The target was an archaeal sulfurtransferase of the TusA family.

Target sequence: MSPLLIKTISLNGLKSGSILEVSEDPLMLTLNLLGYHCPVPVYETRKALVGMEKGTTLEVIADDAETKHDIPLLLDRIEARLISIVEDAGEIRFIIEKQ

Starting minibinder sequence: GPQDVDEILEAFGFDDPDAEPPEWFKENVPPRVRRFMREMFDFYREENPDFTLSDVDRERAKEIVREALERGESLEEIFFKLMRLILRVALTKN

A model of the two together, with the target as the first chain:
Amino acid sequence: MSPLLIKTISLNGLKSGSILEVSEDPLMLTLNLLGYHCPVPVYETRKALVGMEKGTTLEVIADDAETKHDIPLLLDRIEARLISIVEDAGEIRFIIEKQ
Amino acid sequence: GPQDVDEILEAFGFDDPDAEPPEWFKENVPPRVRRFMREMFDFYREENPDFTLSDVDRERAKEIVREALERGESLEEIFFKLMRLILRVALTKN
């Protein structure tokens, strides 16, 4: 609990450093949020999408079940479209298109 | 140290997010966490111009803090529970 909380807060500062990776698909970026809990996944997803070019794709990988509820709510409020959610073995993968 | 629910909420910016936090809060909450809090409030207000915590949400925040104090939870645990409440309000308001 406390180590995860501190890691979450510290990583927000490290976010300016880079948790965003370019995938093998040149039009897709990957945001790895494994181990992070609300509100970090929503905050980081919005931050990534704001900086992305229209038409590019963001893959978000998370393991906080709240993201299945929260990320779609975020996307309803910004210019981005949810393409898919796939959950397997506790990992949740969101595919999001910047619009 | 703070044991008053209202004092804790005030320190987390529930009454005025732009107010200077008290010294006890600054001594116990690192600058990066305090900056993250400000960024989260700015995010919520940008996404929801009508956003406010003057209603039922304030009473829910008080209950979160009260229960956390009864359980002996840390300021960090209280921080994330309060930020989660604010996030949910901001994402569903309007």
């Amino acid at each position: 609990m406390s180590p995860l909380l501190i890691k979450t807060i510290s990583l927000n500062g490290l976010k300016s450093g880079s948790i965003l990776e370019v995938s093998e698909d040149p039009l897709m970026l990957t945001l790895n949020l494994l181990g992070y809990h609300c509100p970090v996944p929503v905050y980081e997803t919005r931050k990534a999408l704001v900086g992305m070019e229209k038409g590019t794709t963001l893959e978000v990988i998370a393991d906080d079940a709240e993201t299945k509820h929260d990320i779609p709510l975020l996307l309803d409020r910004i210019e981005a479209r949810l393409i898919s959610i796939v959950e397997d073995a506790g990992e949740i993968r969101f595919i999001i298109e910047k619009q | 140290g703070p044991q008053d629910v209202d004092e804790i909420l005030e320190a987390f910016g529930f009454d005025d997010p732009d107010a200077e936090p008290p010294e006890w809060f600054k001594e116990n909450v690192p600058p990066r966490v305090r900056r993250f809090m400000r960024e989260m409030f700015d995010f919520y207000r940008e996404e929801n111009p009508d956003f406010t915590l003057s209603d039922v949400d304030r009473e829910r925040a008080k209950e979160i803090v009260r229960e956390a104090l009864e359980r002996g939870e840390s300021l960090e645990e209280i921080f994330f529970k309060l930020m989660r409440l604010i996030l949910r309000v901001a994402l569903t308001k309007n």

Every structure and every verdict on binding below came from computation rather than experiment.

## Design 1

The starting binder, the first reference, received F36->I, N48->F, E77->A and L91->Y. F36 had rested on target P39 and Y43, and L91 on target L73 and L74, with a backbone hydrogen bond to R77. Binder N48 had grazed target R77, while E77 had no regular partner.

The prediction marked this as a far worse binder. It could not be placed reliably on the target, and no single mutation could be blamed.

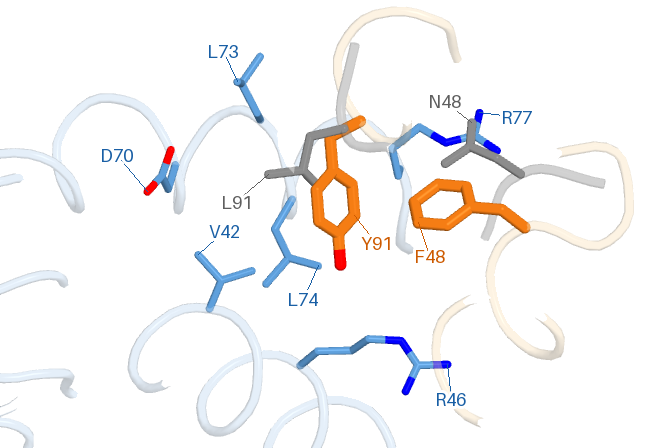
L91->Y and N48->F near target V42, L73, L74 and R77, with old side chains gray, new ones orange and target residues blue. These views use one predicted model apiece and draw its polar contacts as dashes; the text follows the consensus of the predictions, so the two can differ.

## Design 2

This design combined Q3->S, R32->W, E47->M and E76->R. Binder E47 had formed a salt bridge with target R46. R32 had brushed target L11 and L14, E76 had brushed target L5 and I6, and Q3 had made no lasting contact.

The mutations left a weaker predicted binder. M47 met target R77 and W32 met target N12. Losing the salt bridge may have contributed, but that change was not isolated.

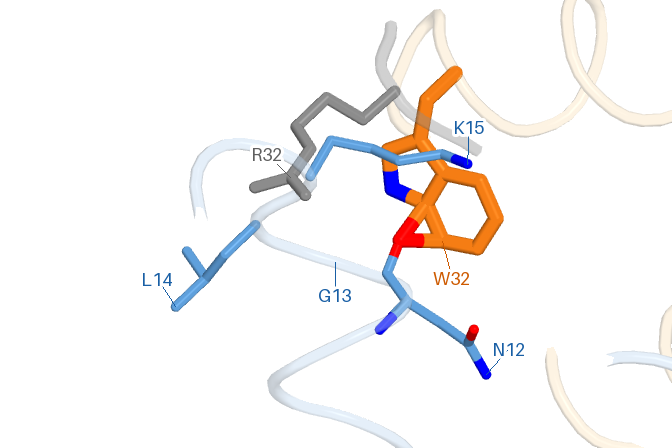
R32->W near target N12 and L14, with the old binder laid onto the new pose.

## Design 3

The mutations were R32->H, R88->A, T92->L and N94->W. Binder R88 had formed salt bridges with target E66 and D70, whereas the other three had only skimmed the target.

For this variant, predicted affinity declined. No dependable complex emerged. Removing the positive charge facing two acidic residues was a plausible cause.

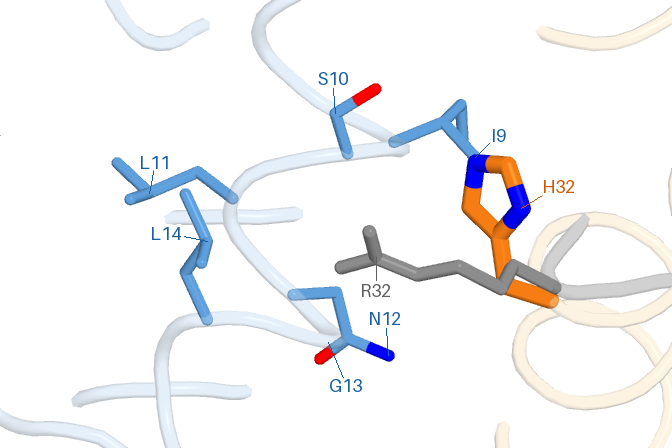
R32->H near target L11 and L14, with the variant laid onto the reference pose.

## Design 4

Next came E46->M, N48->L, R84->M and L91->E. Binder E46 and R84 had made salt bridges with target R46 and E66, respectively. N48 had lain near target R77, and L91 against target L73 and L74.

It seemed from the modelling that these mutations left affinity far lower. The binding geometry was uncertain, but removing two charge pairs and putting a carboxylate beside leucines could both have been costly.

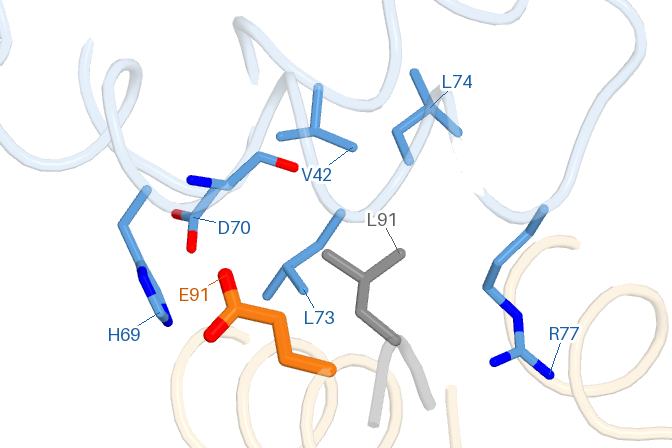
L91->E near target D70, L73 and L74, with the variant laid onto the reference pose.

## Design 5

F36->L alone replaced the binder ring that lay against target P39 and Y43.

Upon this mutation, the complex was predicted to form less readily. L36 touched target L14 instead, suggesting that in this pose the smaller side chain could not cover the proline and tyrosine.

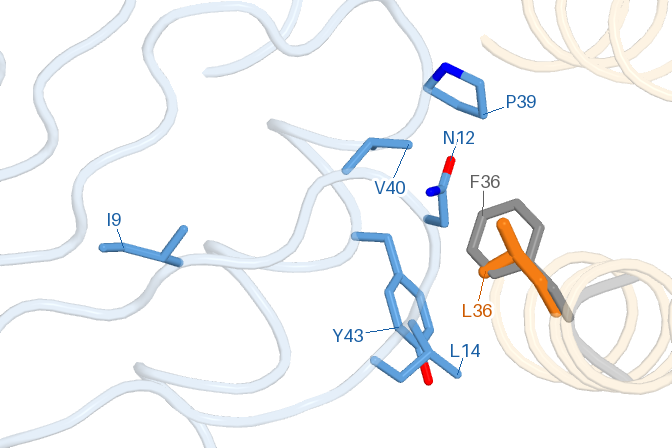
F36->L near target L14, P39 and Y43.

## Design 6

V33->F enlarged a binder side chain that had touched target I9.

The computed verdict was a worse binder. F33 reached target I9, L11 and L14, and other contacts formed nearby, but the pose shifted and binder F36 lost target P39. The added contacts apparently did not repay that displacement.

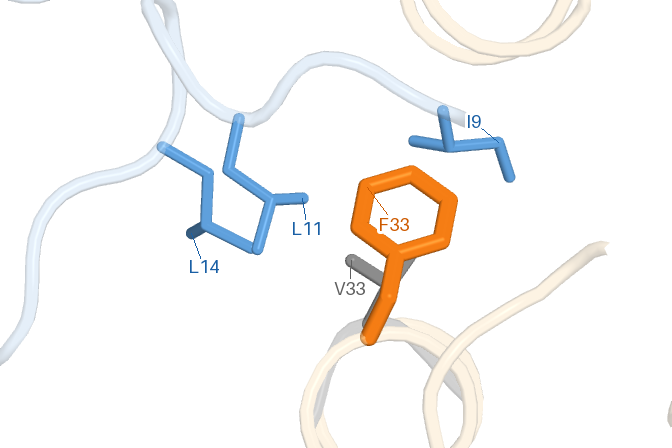
V33->F near target I9, L11 and L14, with the old binder laid onto the new pose.

## Design 7

F80->L changed a binder residue that had leaned on target I9 and P39.

The mutation left the binder weaker in the prediction. L80 only just reached target C38 and P39, so leucine probably filled the space less well than the ring.

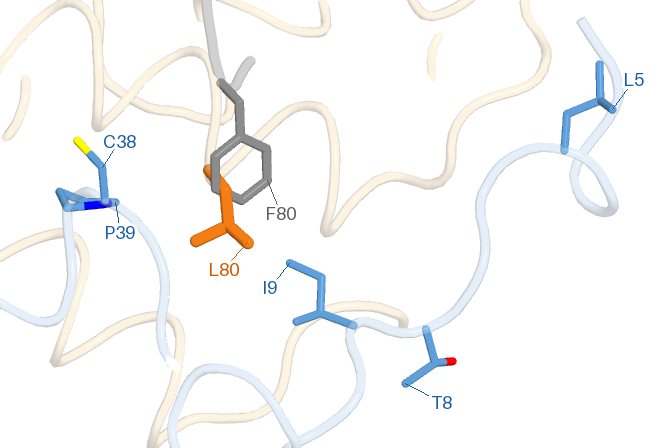
F80->L near target I9, C38 and P39.

## Design 8

R32->W was now made alone, at a binder position in slight contact with target L11 and L14.

For the R32->W variant, computed affinity fell. W32 settled against target I9, a gain in contact that did not explain the decline.

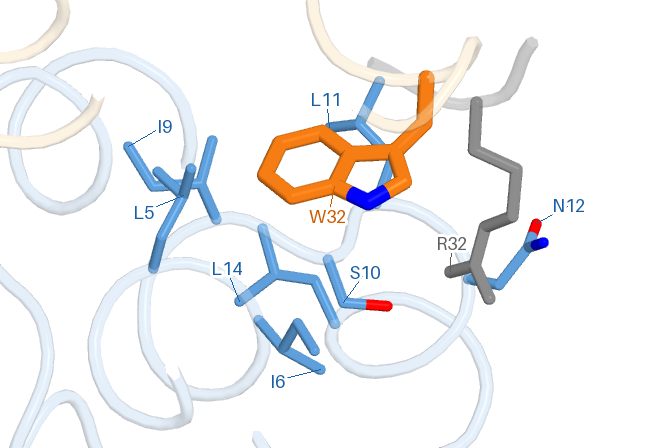
R32->W near target I9, L11 and L14.

## Design 9

F43->E put an acid in place of the binder ring lying against target R46.

It appeared that this left predicted affinity much lower, and no trustworthy pose was found. Although glutamate can pair with arginine, the position seemed to need a broad nonpolar surface against the arginine's long side chain.

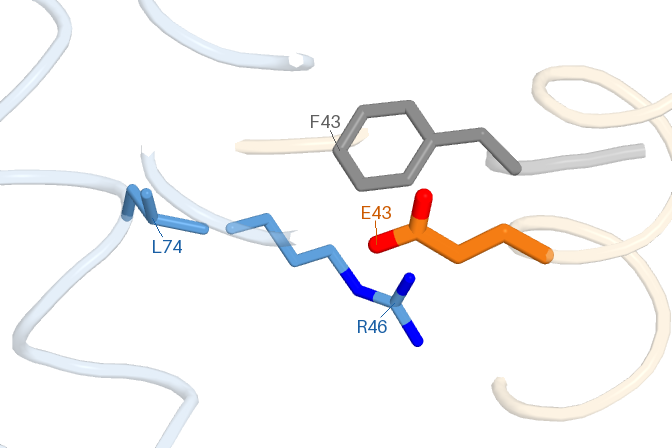
F43->E near target R46 and L74.

## Design 10

V33->R, F36->N, M40->L and E46->F all fell in the binder's third helix. V33 had touched target I9, F36 and M40 had covered target P39 and Y43, and E46 had paired with target R46.

Upon these mutations, the complex was expected to form far less readily. Its arrangement was unresolved. Polar groups at nonpolar contacts and the loss of a salt bridge were possible causes.

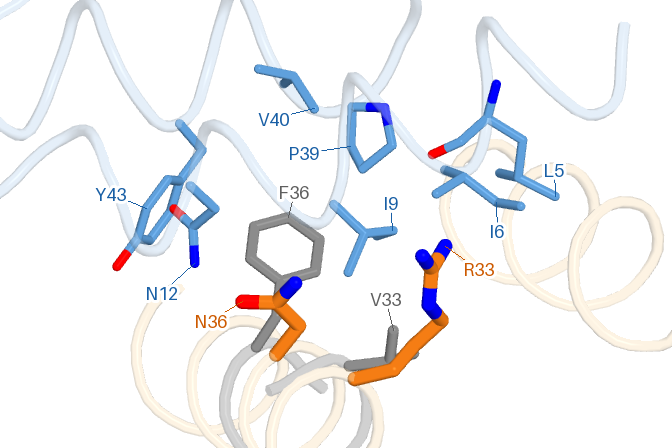
F36->N and V33->R near target I9, P39 and Y43, with the variant laid onto the reference pose.

## Design 11

E39->Q neutralized a binder residue that had both touched and hydrogen-bonded to target Y43.

The model labelled this a worse binder. Q39 kept the packing but lost the bond, probably because an amide accepts a hydrogen bond from tyrosine less strongly than a carboxylate does.

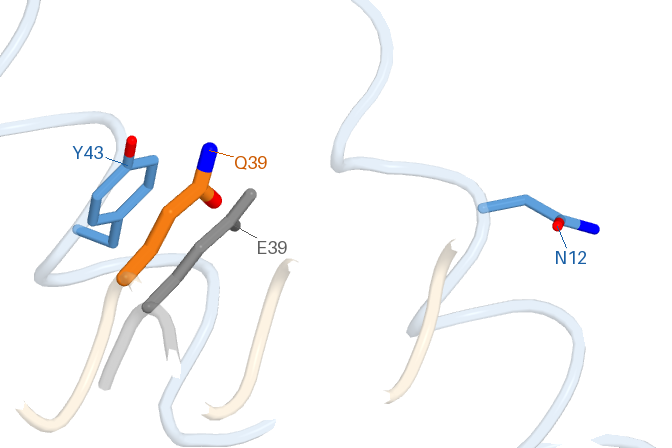
E39->Q near target N12 and Y43.

## Design 12

F80->H placed a polar ring where the binder's phenylalanine had met target I9 and P39.

The mutation left a stronger predicted binder, which became the reference. H80 lay against target H37 and hydrogen-bonded to the backbone of C38. The pose shifted, bringing binder N28, V29 and P30 against target I6, I9 and T8, respectively. Unlike leucine, histidine kept a flat ring and added a polar anchor, which may explain their opposite outcomes.

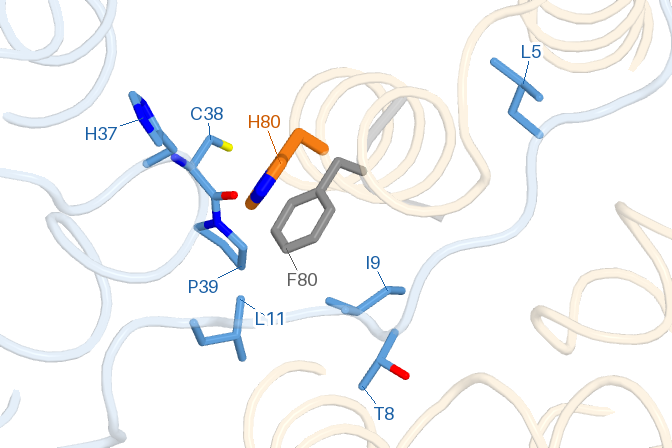
F80->H near target H37, C38 and P39.

## Design 13

F36->L was repeated, now alongside H80. In this reference, binder F36 had contacted target L11, L14, P39, V40 and Y43.

For this variant, modelled affinity improved, and it became the reference. L36 retained target L14, P39 and Y43, although binder M40 and L87 lost their hold on P39. In Design 5 the same leucine had missed P39 and Y43, so the shifted pose probably suited it better. A mutation's effect could thus reverse with its background.

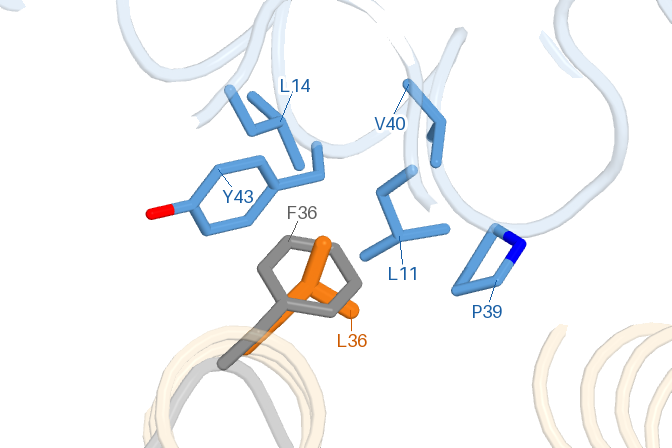
F36->L near target L11, L14, P39, V40 and Y43.

## Design 14

This design added E7->A, R34->V, M40->L and E47->M. Binder E7 and R34 had lacked stable target contacts, M40 had touched target Y43, and E47 by now lay against target R77.

It seemed that the set left predicted affinity higher, and all four mutations entered the reference. L40 covered target P39 and Y43, while M47 reached target R46 and I78 and made a backbone hydrogen bond to R77. Binder A7 and V34 remained without partners.

The pose moved again: binder F43 gained target V42 and Y43, and N48 gained target R77, while N28 and V29 released target I6 and I9. Better nonpolar packing along the target's helices was a likely reason, though no mutation could be credited alone. Both L40 and M47 had appeared in earlier unfavorable combinations.

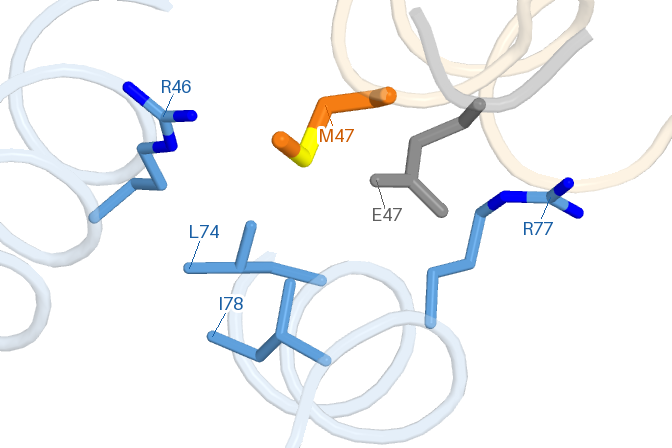
E47->M near target R46, L74, R77 and I78.

## Design 15

The mutations were R32->M, L36->V, M47->Q and H80->I. Binder R32 had no consistent partner. L36 had touched target Y43, M47 had engaged target R46, R77 and I78, and H80 had held target H37 and C38.

Upon these changes, the modelled complex formed far less readily, with no reliable placement. Isoleucine could not supply histidine's side-chain hydrogen bond, and the shorter valine and more polar glutamine may have weakened packing.

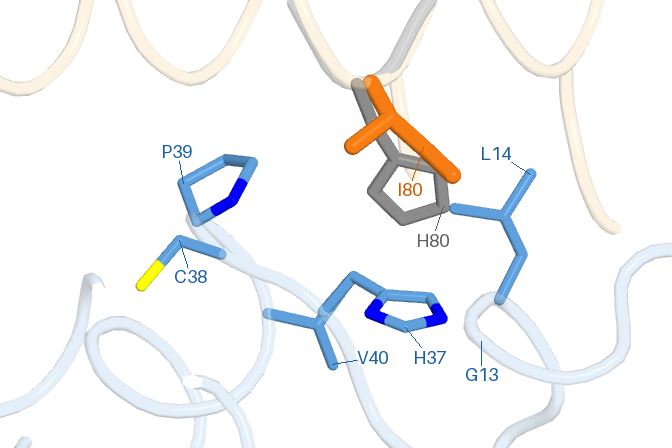
H80->I near target H37, C38 and P39, with the variant laid onto the reference pose.

## Design 16

L91->V shortened a binder side chain nestled among target L73, L74 and R77.

The prediction pointed to a worse binder. V91 kept target L73 and R77, including the backbone hydrogen bond, but lost L74. Binder M47 also came away from target R46 and I78. Leucine's extra reach probably helped seat this end of the interface.

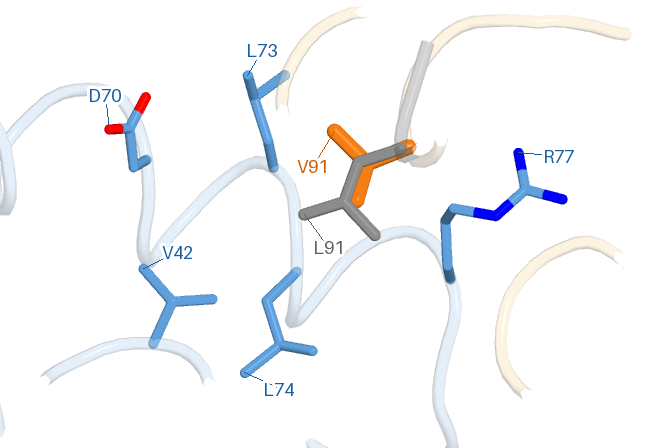
L91->V near target L73, L74 and R77.

## Design 17

This design combined E46->P, N48->S, F79->D and L87->R. Binder E46 had paired with target R46, N48 had touched target R77, and L87 had sat against target P39, V42 and D70. F79 no longer had a persistent contact.

The mutations left a much weaker predicted binder, with no well-defined pose. Proline may have disturbed the helix while removing a salt bridge, and arginine may have fitted poorly against target P39 and V42.

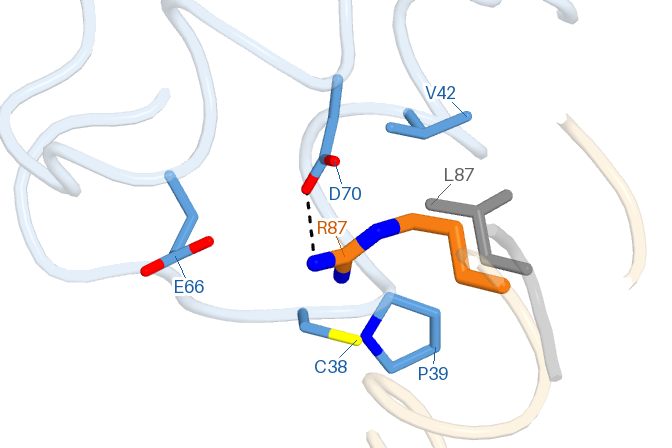
L87->R near target P39, V42, E66 and D70.

## What the predictions favored

The best overall was Design 14, predicted to bind far better than the start and with a confidently modelled interface. It carried E7->A, R34->V, F36->L, M40->L, E47->M and F80->H.

Final sequence: GPQDVDAILEAFGFDDPDAEPPEWFKENVPPRVVRLMRELFDFYREMNPDFTLSDVDRERAKEIVREALERGESLEEIFHKLMRLILRVALTKN

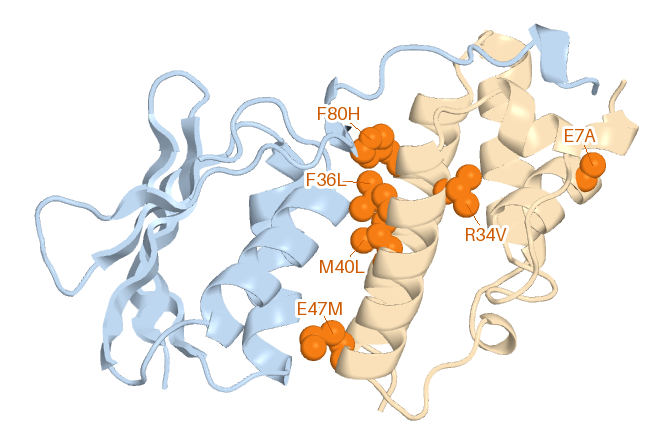
The final complex, with the target pale blue, the binder pale orange and side chains that differ from the start as orange spheres.

The predictions favored a nonpolar core on the binder's third and fifth helices. Binder L36, L40, M83 and L87 covered the target patch of P39, V42 and Y43, with aromatic F43 extending to target R46 and L74. Binder L91 spanned target L73 and L74, and flexible M47 reached target I78. Leucine was preferred at binder position 36 only once H80 was present.

Around that core, they favored matched polar groups: binder H80 at the target's C38 backbone, acidic E39 and E46 facing target Y43 and R46, and basic R88 facing target E66 and D70.

They argued against an acid at binder position 43, an amide at 39, leucine at 80 and valine at 91. Large aromatics at 32 or 33 were also disfavored despite adding contacts, as was every combination that stripped the charge from binder E46 or R88.